Side-chain swaps in a minibinder against a DUF4157 protein

The target was a DUF4157 domain-containing protein from the Terrabacteria group.

Target sequence: MQLRHVEKIAEDAGIGLKGIKIEIVRDAELIGKDLYGWADPKGNRILLYPDAFSSKENLVKTLGHERIHIYQTKTFGKPLAYEMLIEFEKGAYGSEDAWWEYFKRKGR

Starting binder sequence: QEIKERAKEFKKEAFELLEKAEEQLDKPPLFLDTVERLKELIENSDLVSDELKEKAIEYLMEATRLSGDGLKGLKKAIEEIEEANQ

This is the structural model for those sequences.
Amino acid sequence: MQLRHVEKIAEDAGIGLKGIKIEIVRDAELIGKDLYGWADPKGNRILLYPDAFSSKENLVKTLGHERIHIYQTKTFGKPLAYEMLIEFEKGAYGSEDAWWEYFKRKGR
Amino acid sequence: QEIKERAKEFKKEAFELLEKAEEQLDKPPLFLDTVERLKELIENSDLVSDELKEKAIEYLMEATRLSGDGLKGLKKAIEEIEEANQ
Repeated sequence: MQLRHVEKIAEDAGIGLKGIKIEIVRDAELIGKDLYGWADPKGNRILLYPDAFSSKENLVKTLGHERIHIYQTKTFGKPLAYEMLIEFEKGAYGSEDAWWEYFKRKGR
Repeated sequence: QEIKERAKEFKKEAFELLEKAEEQLDKPPLFLDTVERLKELIENSDLVSDELKEKAIEYLMEATRLSGDGLKGLKKAIEEIEEANQ
């Protein structure tokens, strides 16, 4: 999938990418490893791994998940404590259905 | 007296943001923007003790799940802020 297509999907999902670079990791050895995305703690970069592209739903949910991490780090600081890291992940995972439902309402 | 009036205005402004956030639970980009505005209101206020700021932060983090439970906790925290300034 081309980067421009990923950026269009993010726009349709309401996922703002201003100041955030998307990087697609094209490594076939990672297929099936259940590795989807990563947000740079500096808040300026999202990596997308191969399994994120297994469906449009997974791609939207991955983008939303990592965007929540950028929001959390900006708003609450880096999760240096283990308990804060756990709460960050609960938030990001908990948001995924809302991002996907919003994307579907925006006309697919 | 002045503190009590400021606390009432703080509560009014905070509850307006909470009502907006509740209406935006199905609109993630709008919801997150409203929650950040609420966080800024709380953190910038000299009416809010450090203890209550920490409590509000816990509910703000829960709100990133895009569920109403974090907002319920924030409502209670805002009421405590007004009560502390009576």

All structures and binding effects described here came from computation rather than measurement.

1. The swap Pro28Phe replaced a proline in the binder's helix 2 that lay against target Ala98, Trp99 and Tyr102. This design was predicted to underperform the starting binder, which remained the baseline. No reliable bound structure emerged; the compact proline probably fitted beside the two aromatic residues better than a bulky phenyl ring.

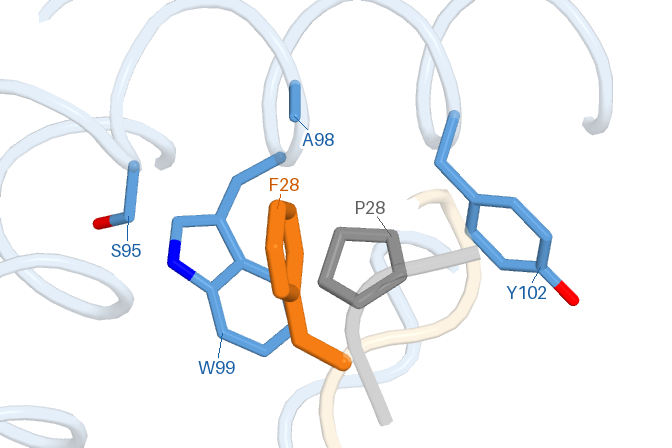
Pro28Phe, with the old side chain in gray, the new one in orange, and target Ser95, Ala98, Trp99 and Tyr102 in blue. The close-ups each come from a single predicted structure, whose polar contacts are dashed; the text follows the consensus of the predictions, so the two can differ.

2. Val35Leu lengthened a helix 2 side chain that only grazed target Tyr71. The swap was expected to make binding much tighter, and this design became the baseline. Leucine settled against Tyr71, suggesting that its extra reach buried more of the ring's surface.

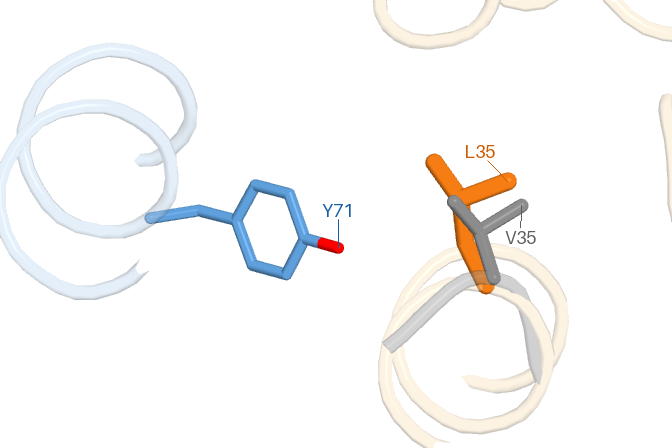
Val35Leu beside target Tyr71.

3. Leu35Ile, Leu60Pro and Arg65Ala were made together. Binder Leu35 had touched target Tyr71; in helix 3, Leu60 had met target Phe76, while Arg65 formed a salt bridge with target Glu87 and lay against Lys90 and Gly91. With these swaps, predicted binding was greatly weakened, and the baseline stayed. The complex could not be modelled confidently. Proline may have disrupted the helix, although no swap was isolated.

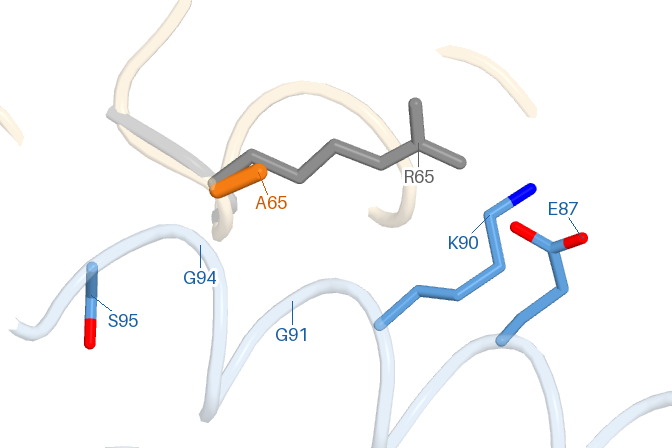
Arg65Ala with target Glu87, Lys90, Gly91, Gly94 and Ser95.

4. Leu25Phe enlarged a binder loop residue that scarcely reached target Ala98. Computed affinity stood far below the baseline's, so leucine was kept. Phenylalanine made equally little contact, but binder Leu35 lost its packing against Tyr71. Binder Glu62 also approached the like-charged target Glu87, while Asp26 gained a salt bridge to target Arg105. The penalty therefore seemed indirect.

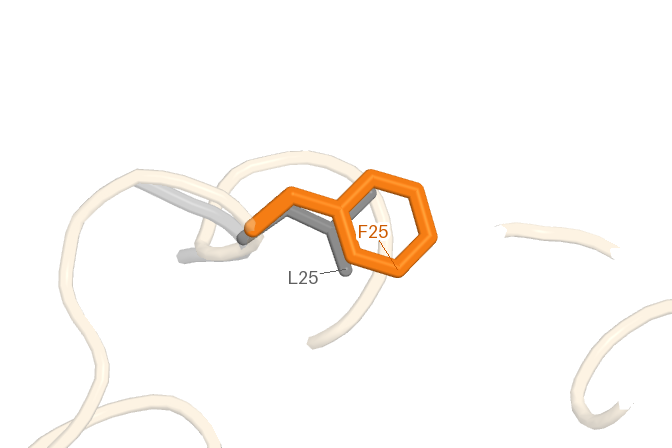
Leu25Phe, with no target residue near enough to be drawn.

5. Met61Gln put an amide in helix 3, where methionine had touched target Phe76, Met84 and Phe88. The design was predicted to perform far worse than the baseline and was dropped. Glutamine retained both phenylalanine contacts and hydrogen-bonded to target Gln72 and the Glu87 backbone, but lost Met84. The new bonds probably failed to repay the cost of burying a polar group in a hydrophobic patch.

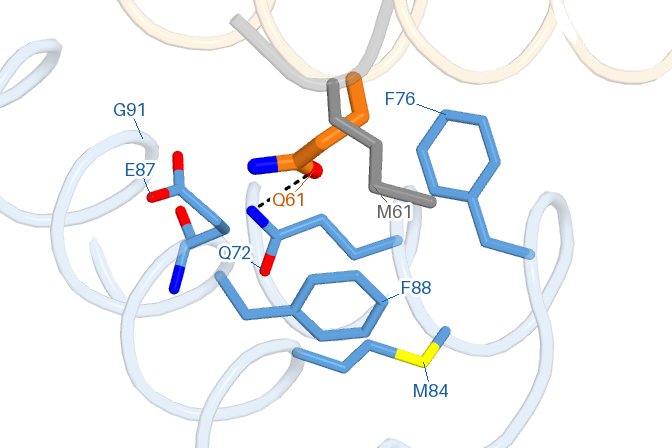
Met61Gln among target Gln72, Phe76, Met84, Glu87 and Phe88.

6. Leu66Tyr changed a binder loop residue resting on target Ser95 and Ala98. Adding it was expected to make binding much weaker, and leucine stayed. The binder's placement became uncertain, perhaps because the long, rigid tyrosine found too little room against the target helix.

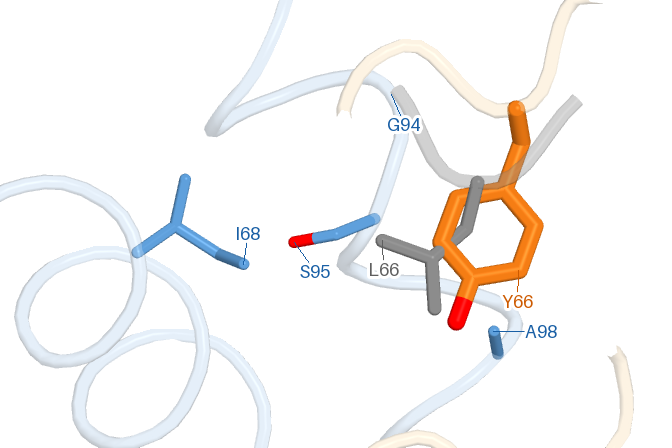
Leu66Tyr near target Ile68, Gly94, Ser95 and Ala98.

7. Ser67Lys altered the next loop residue, which had no consistent contact with the target. When lysine was introduced, modelled binding improved, making this design the baseline. Lysine lay against target Gly94, where the absence of a side chain plausibly left space for its long aliphatic stem.

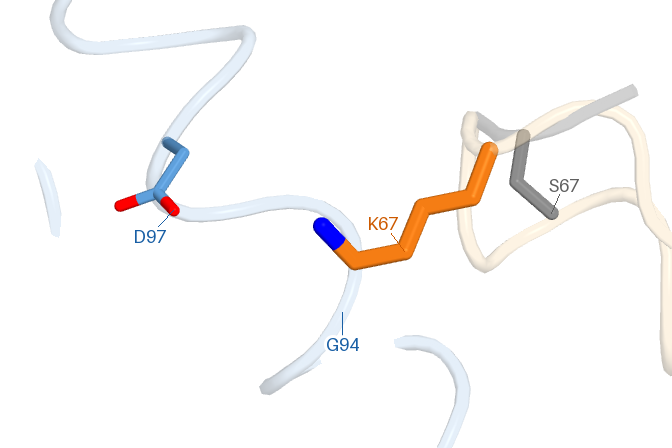
Ser67Lys with target Gly94 and Asp97.

8. Met61Tyr replaced the binder methionine, which in this baseline touched target Phe76. Predicted affinity fell far below the baseline's, and the swap was discarded. No dependable complex was obtained. A rigid phenol may have been unable to follow a surface that flexible methionine could fit.

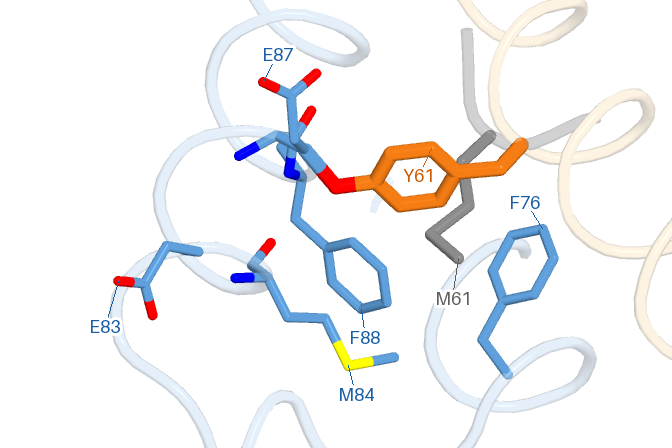
Met61Tyr among target Phe76, Glu83, Met84, Glu87 and Phe88.

9. Asp26Glu, Lys39Tyr and Lys67Leu were combined. The binder's loop residue Asp26 had held target Arg105 through packing, a salt bridge and a backbone hydrogen bond; Lys39 in helix 2 had touched target Thr75, and Lys67 target Gly94. In the prediction, this design greatly underperformed the baseline, and none of its swaps was kept. Without a trustworthy structure, the loss could not be traced to any one contact.

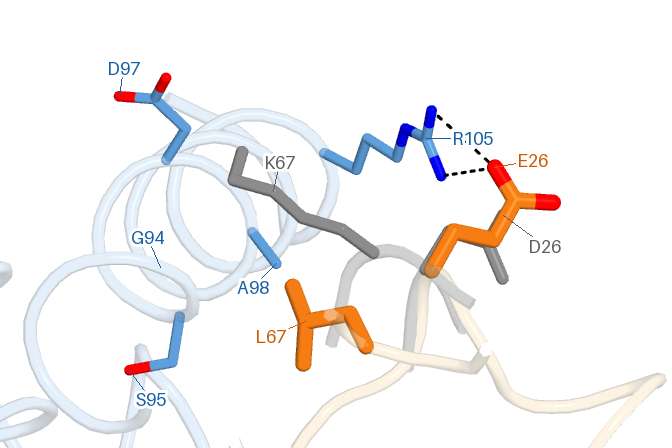
Asp26Glu and Lys67Leu with target Gly94, Ser95, Asp97, Ala98 and Arg105.

10. Leu32His exchanged a helix 2 leucine nestled among target Ile68, Tyr71 and Trp99. The swap was expected to loosen binding greatly, so the baseline was retained. The bound arrangement was unresolved, but a polar imidazole was probably a poor partner for this hydrophobic cluster.

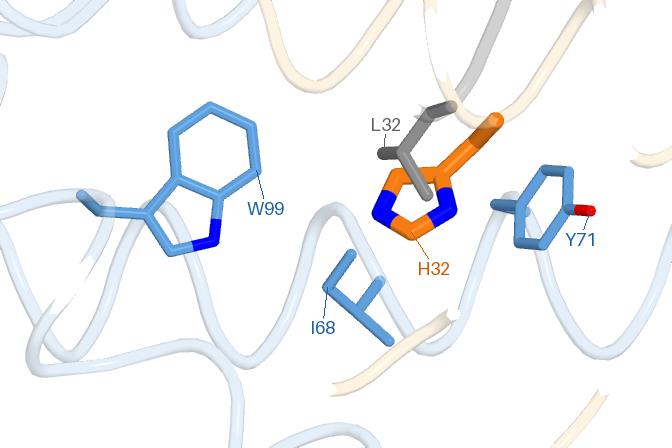
Leu32His among target Ile68, Tyr71 and Trp99.

11. Lys27Tyr replaced a binder loop lysine lying along target Tyr102. With tyrosine introduced, computed binding was much weakened, and lysine stayed. Modelling gave no credible placement. A slender, flexible side chain may have suited the target's ring better than a second aromatic group.

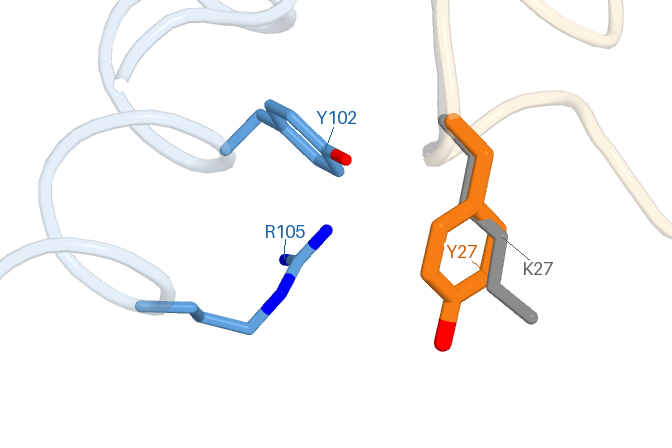
Lys27Tyr beside target Tyr102 and Arg105.

12. Leu60Val shortened a helix 3 side chain in contact with target Phe76. Modelled affinity stood far below that of the baseline, which was kept. The new contacts could not be established; valine's shorter reach and lower helix propensity were both possible causes.

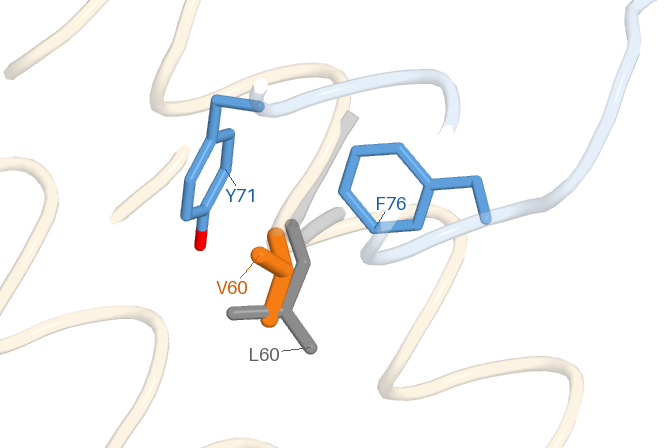
Leu60Val laid onto the earlier design's pose, with target Tyr71 and Phe76.

13. Asp26Ser, Lys27Arg and Ala77Ile came together. Binder Asp26 had engaged target Arg105 and Lys27 had touched target Tyr102, whereas Ala77 in helix 4 had no lasting target contact. The design was predicted to outperform the baseline and replaced it. Ser26 kept only the backbone hydrogen bond to Arg105, Arg27 still met Tyr102, and Ile77 stayed off the interface. Binder Met61 also regained contact with target Met84. The Arg105 salt bridge thus seemed dispensable here, although no single swap could be credited with the gain.

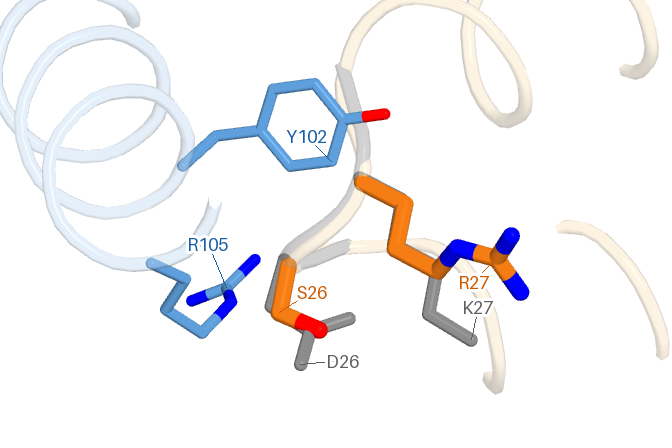
Asp26Ser and Lys27Arg beside target Tyr102 and Arg105.

14. Leu32Ile moved the branch point of the binder side chain touching target Ile68, Tyr71 and Trp99. The swap was expected to make binding far weaker and was not retained. Isoleucine reached Ile68 and Tyr71 but missed Trp99. Elsewhere, binder Met61 lost target Met84, and Glu36 traded its hydrogen bond with target Thr75 for a salt bridge with target Lys74. Together with Leu32His, this suggested that both shape and hydrophobicity mattered.

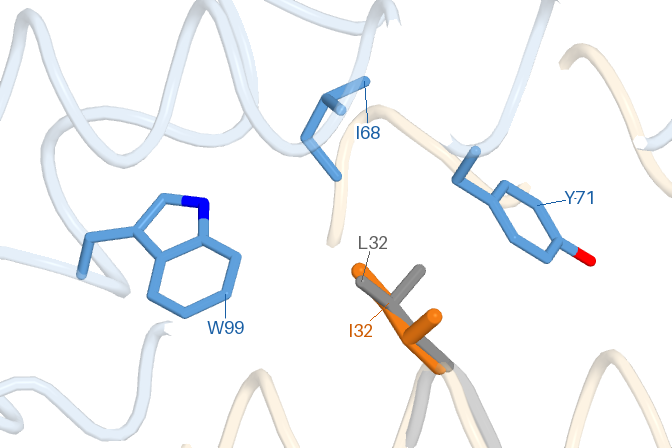
Leu32Ile with target Ile68, Tyr71 and Trp99.

15. Leu35Ser, Ile57Met and Glu62Leu were combined. Binder Leu35 had rested on target Tyr71; in helix 3, Ile57 had touched target Phe76 and Glu62 had brushed target Glu87. Once these were introduced, predicted binding weakened sharply, leaving the baseline in place. Ser35 hydrogen-bonded to Tyr71, Met57 kept Phe76, and Leu62 made no stable contact. Binder Glu36 again switched from Thr75 to Lys74, and Arg65 lost its backbone hydrogen bond to target Ser95. Lost packing against Tyr71 was a plausible cause, though the other swaps may have contributed.

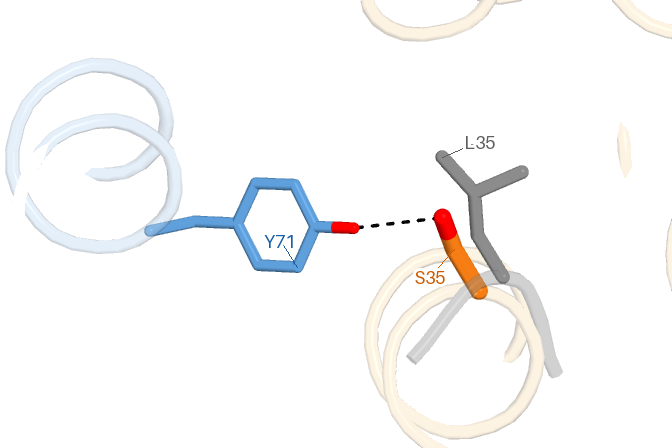
Leu35Ser beside target Tyr71.

16. Met61Ile, Thr64Leu and Arg65Gln all altered helix 3. Met61 had touched target Phe76, Met84 and Phe88, while Thr64 had met target Tyr71 and Phe76 and hydrogen-bonded to Gln72. Arg65 had engaged target Glu87, Lys90, Gly91 and Ser95. Computed affinity stood far below the baseline's, and the design was set aside. No convincing complex emerged. Removing the threonine hydroxyl, the arginine charge or the methionine's reach could each have mattered.

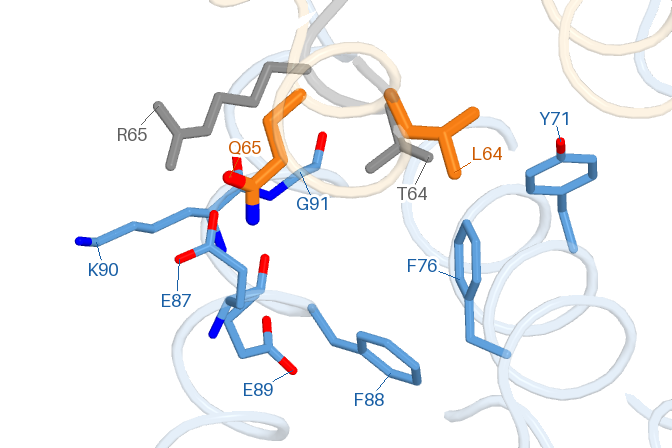
Thr64Leu and Arg65Gln laid onto the earlier design's pose, near target Tyr71, Phe76, Glu87, Phe88, Lys90 and Gly91.

Design 13 was the best overall and was predicted to bind far better than the starting binder. It carried Asp26Ser, Lys27Arg, Val35Leu, Ser67Lys and Ala77Ile.

Final sequence: QEIKERAKEFKKEAFELLEKAEEQLSRPPLFLDTLERLKELIENSDLVSDELKEKAIEYLMEATRLKGDGLKGLKKIIEEIEEANQ

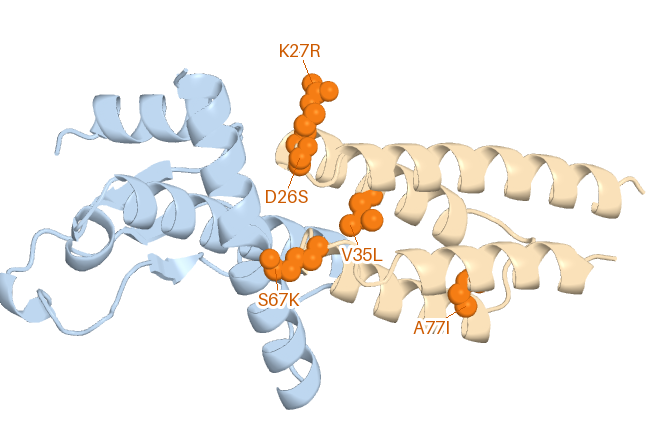
The final complex, with the target in pale blue, the binder in pale orange and the side chains that differ from the start as orange spheres.

The predictions favored closely fitted nonpolar side chains against the target's aromatic residues: binder Pro28 and Pro29 against Trp99 and Tyr102, Leu32 against Ile68, Tyr71 and Trp99, and Leu35 against Tyr71. Binder Ile57, Leu60 and a flexible Met61 gathered around target Phe76, and Leu66 covered target Ser95 and Ala98. Long, flexible basic residues suited binder positions 27 and 67. The favored design also kept polar links from Thr64 to target Gln72, Arg65 to target Glu87 and the residue 26 backbone to target Arg105, although none was tested alone. The predictions argued against aromatic swaps at binder positions 25, 27, 28, 61 and 66, polar groups at 32 and 61, and beta-branched substitutes for leucine at 32, 35 and 60.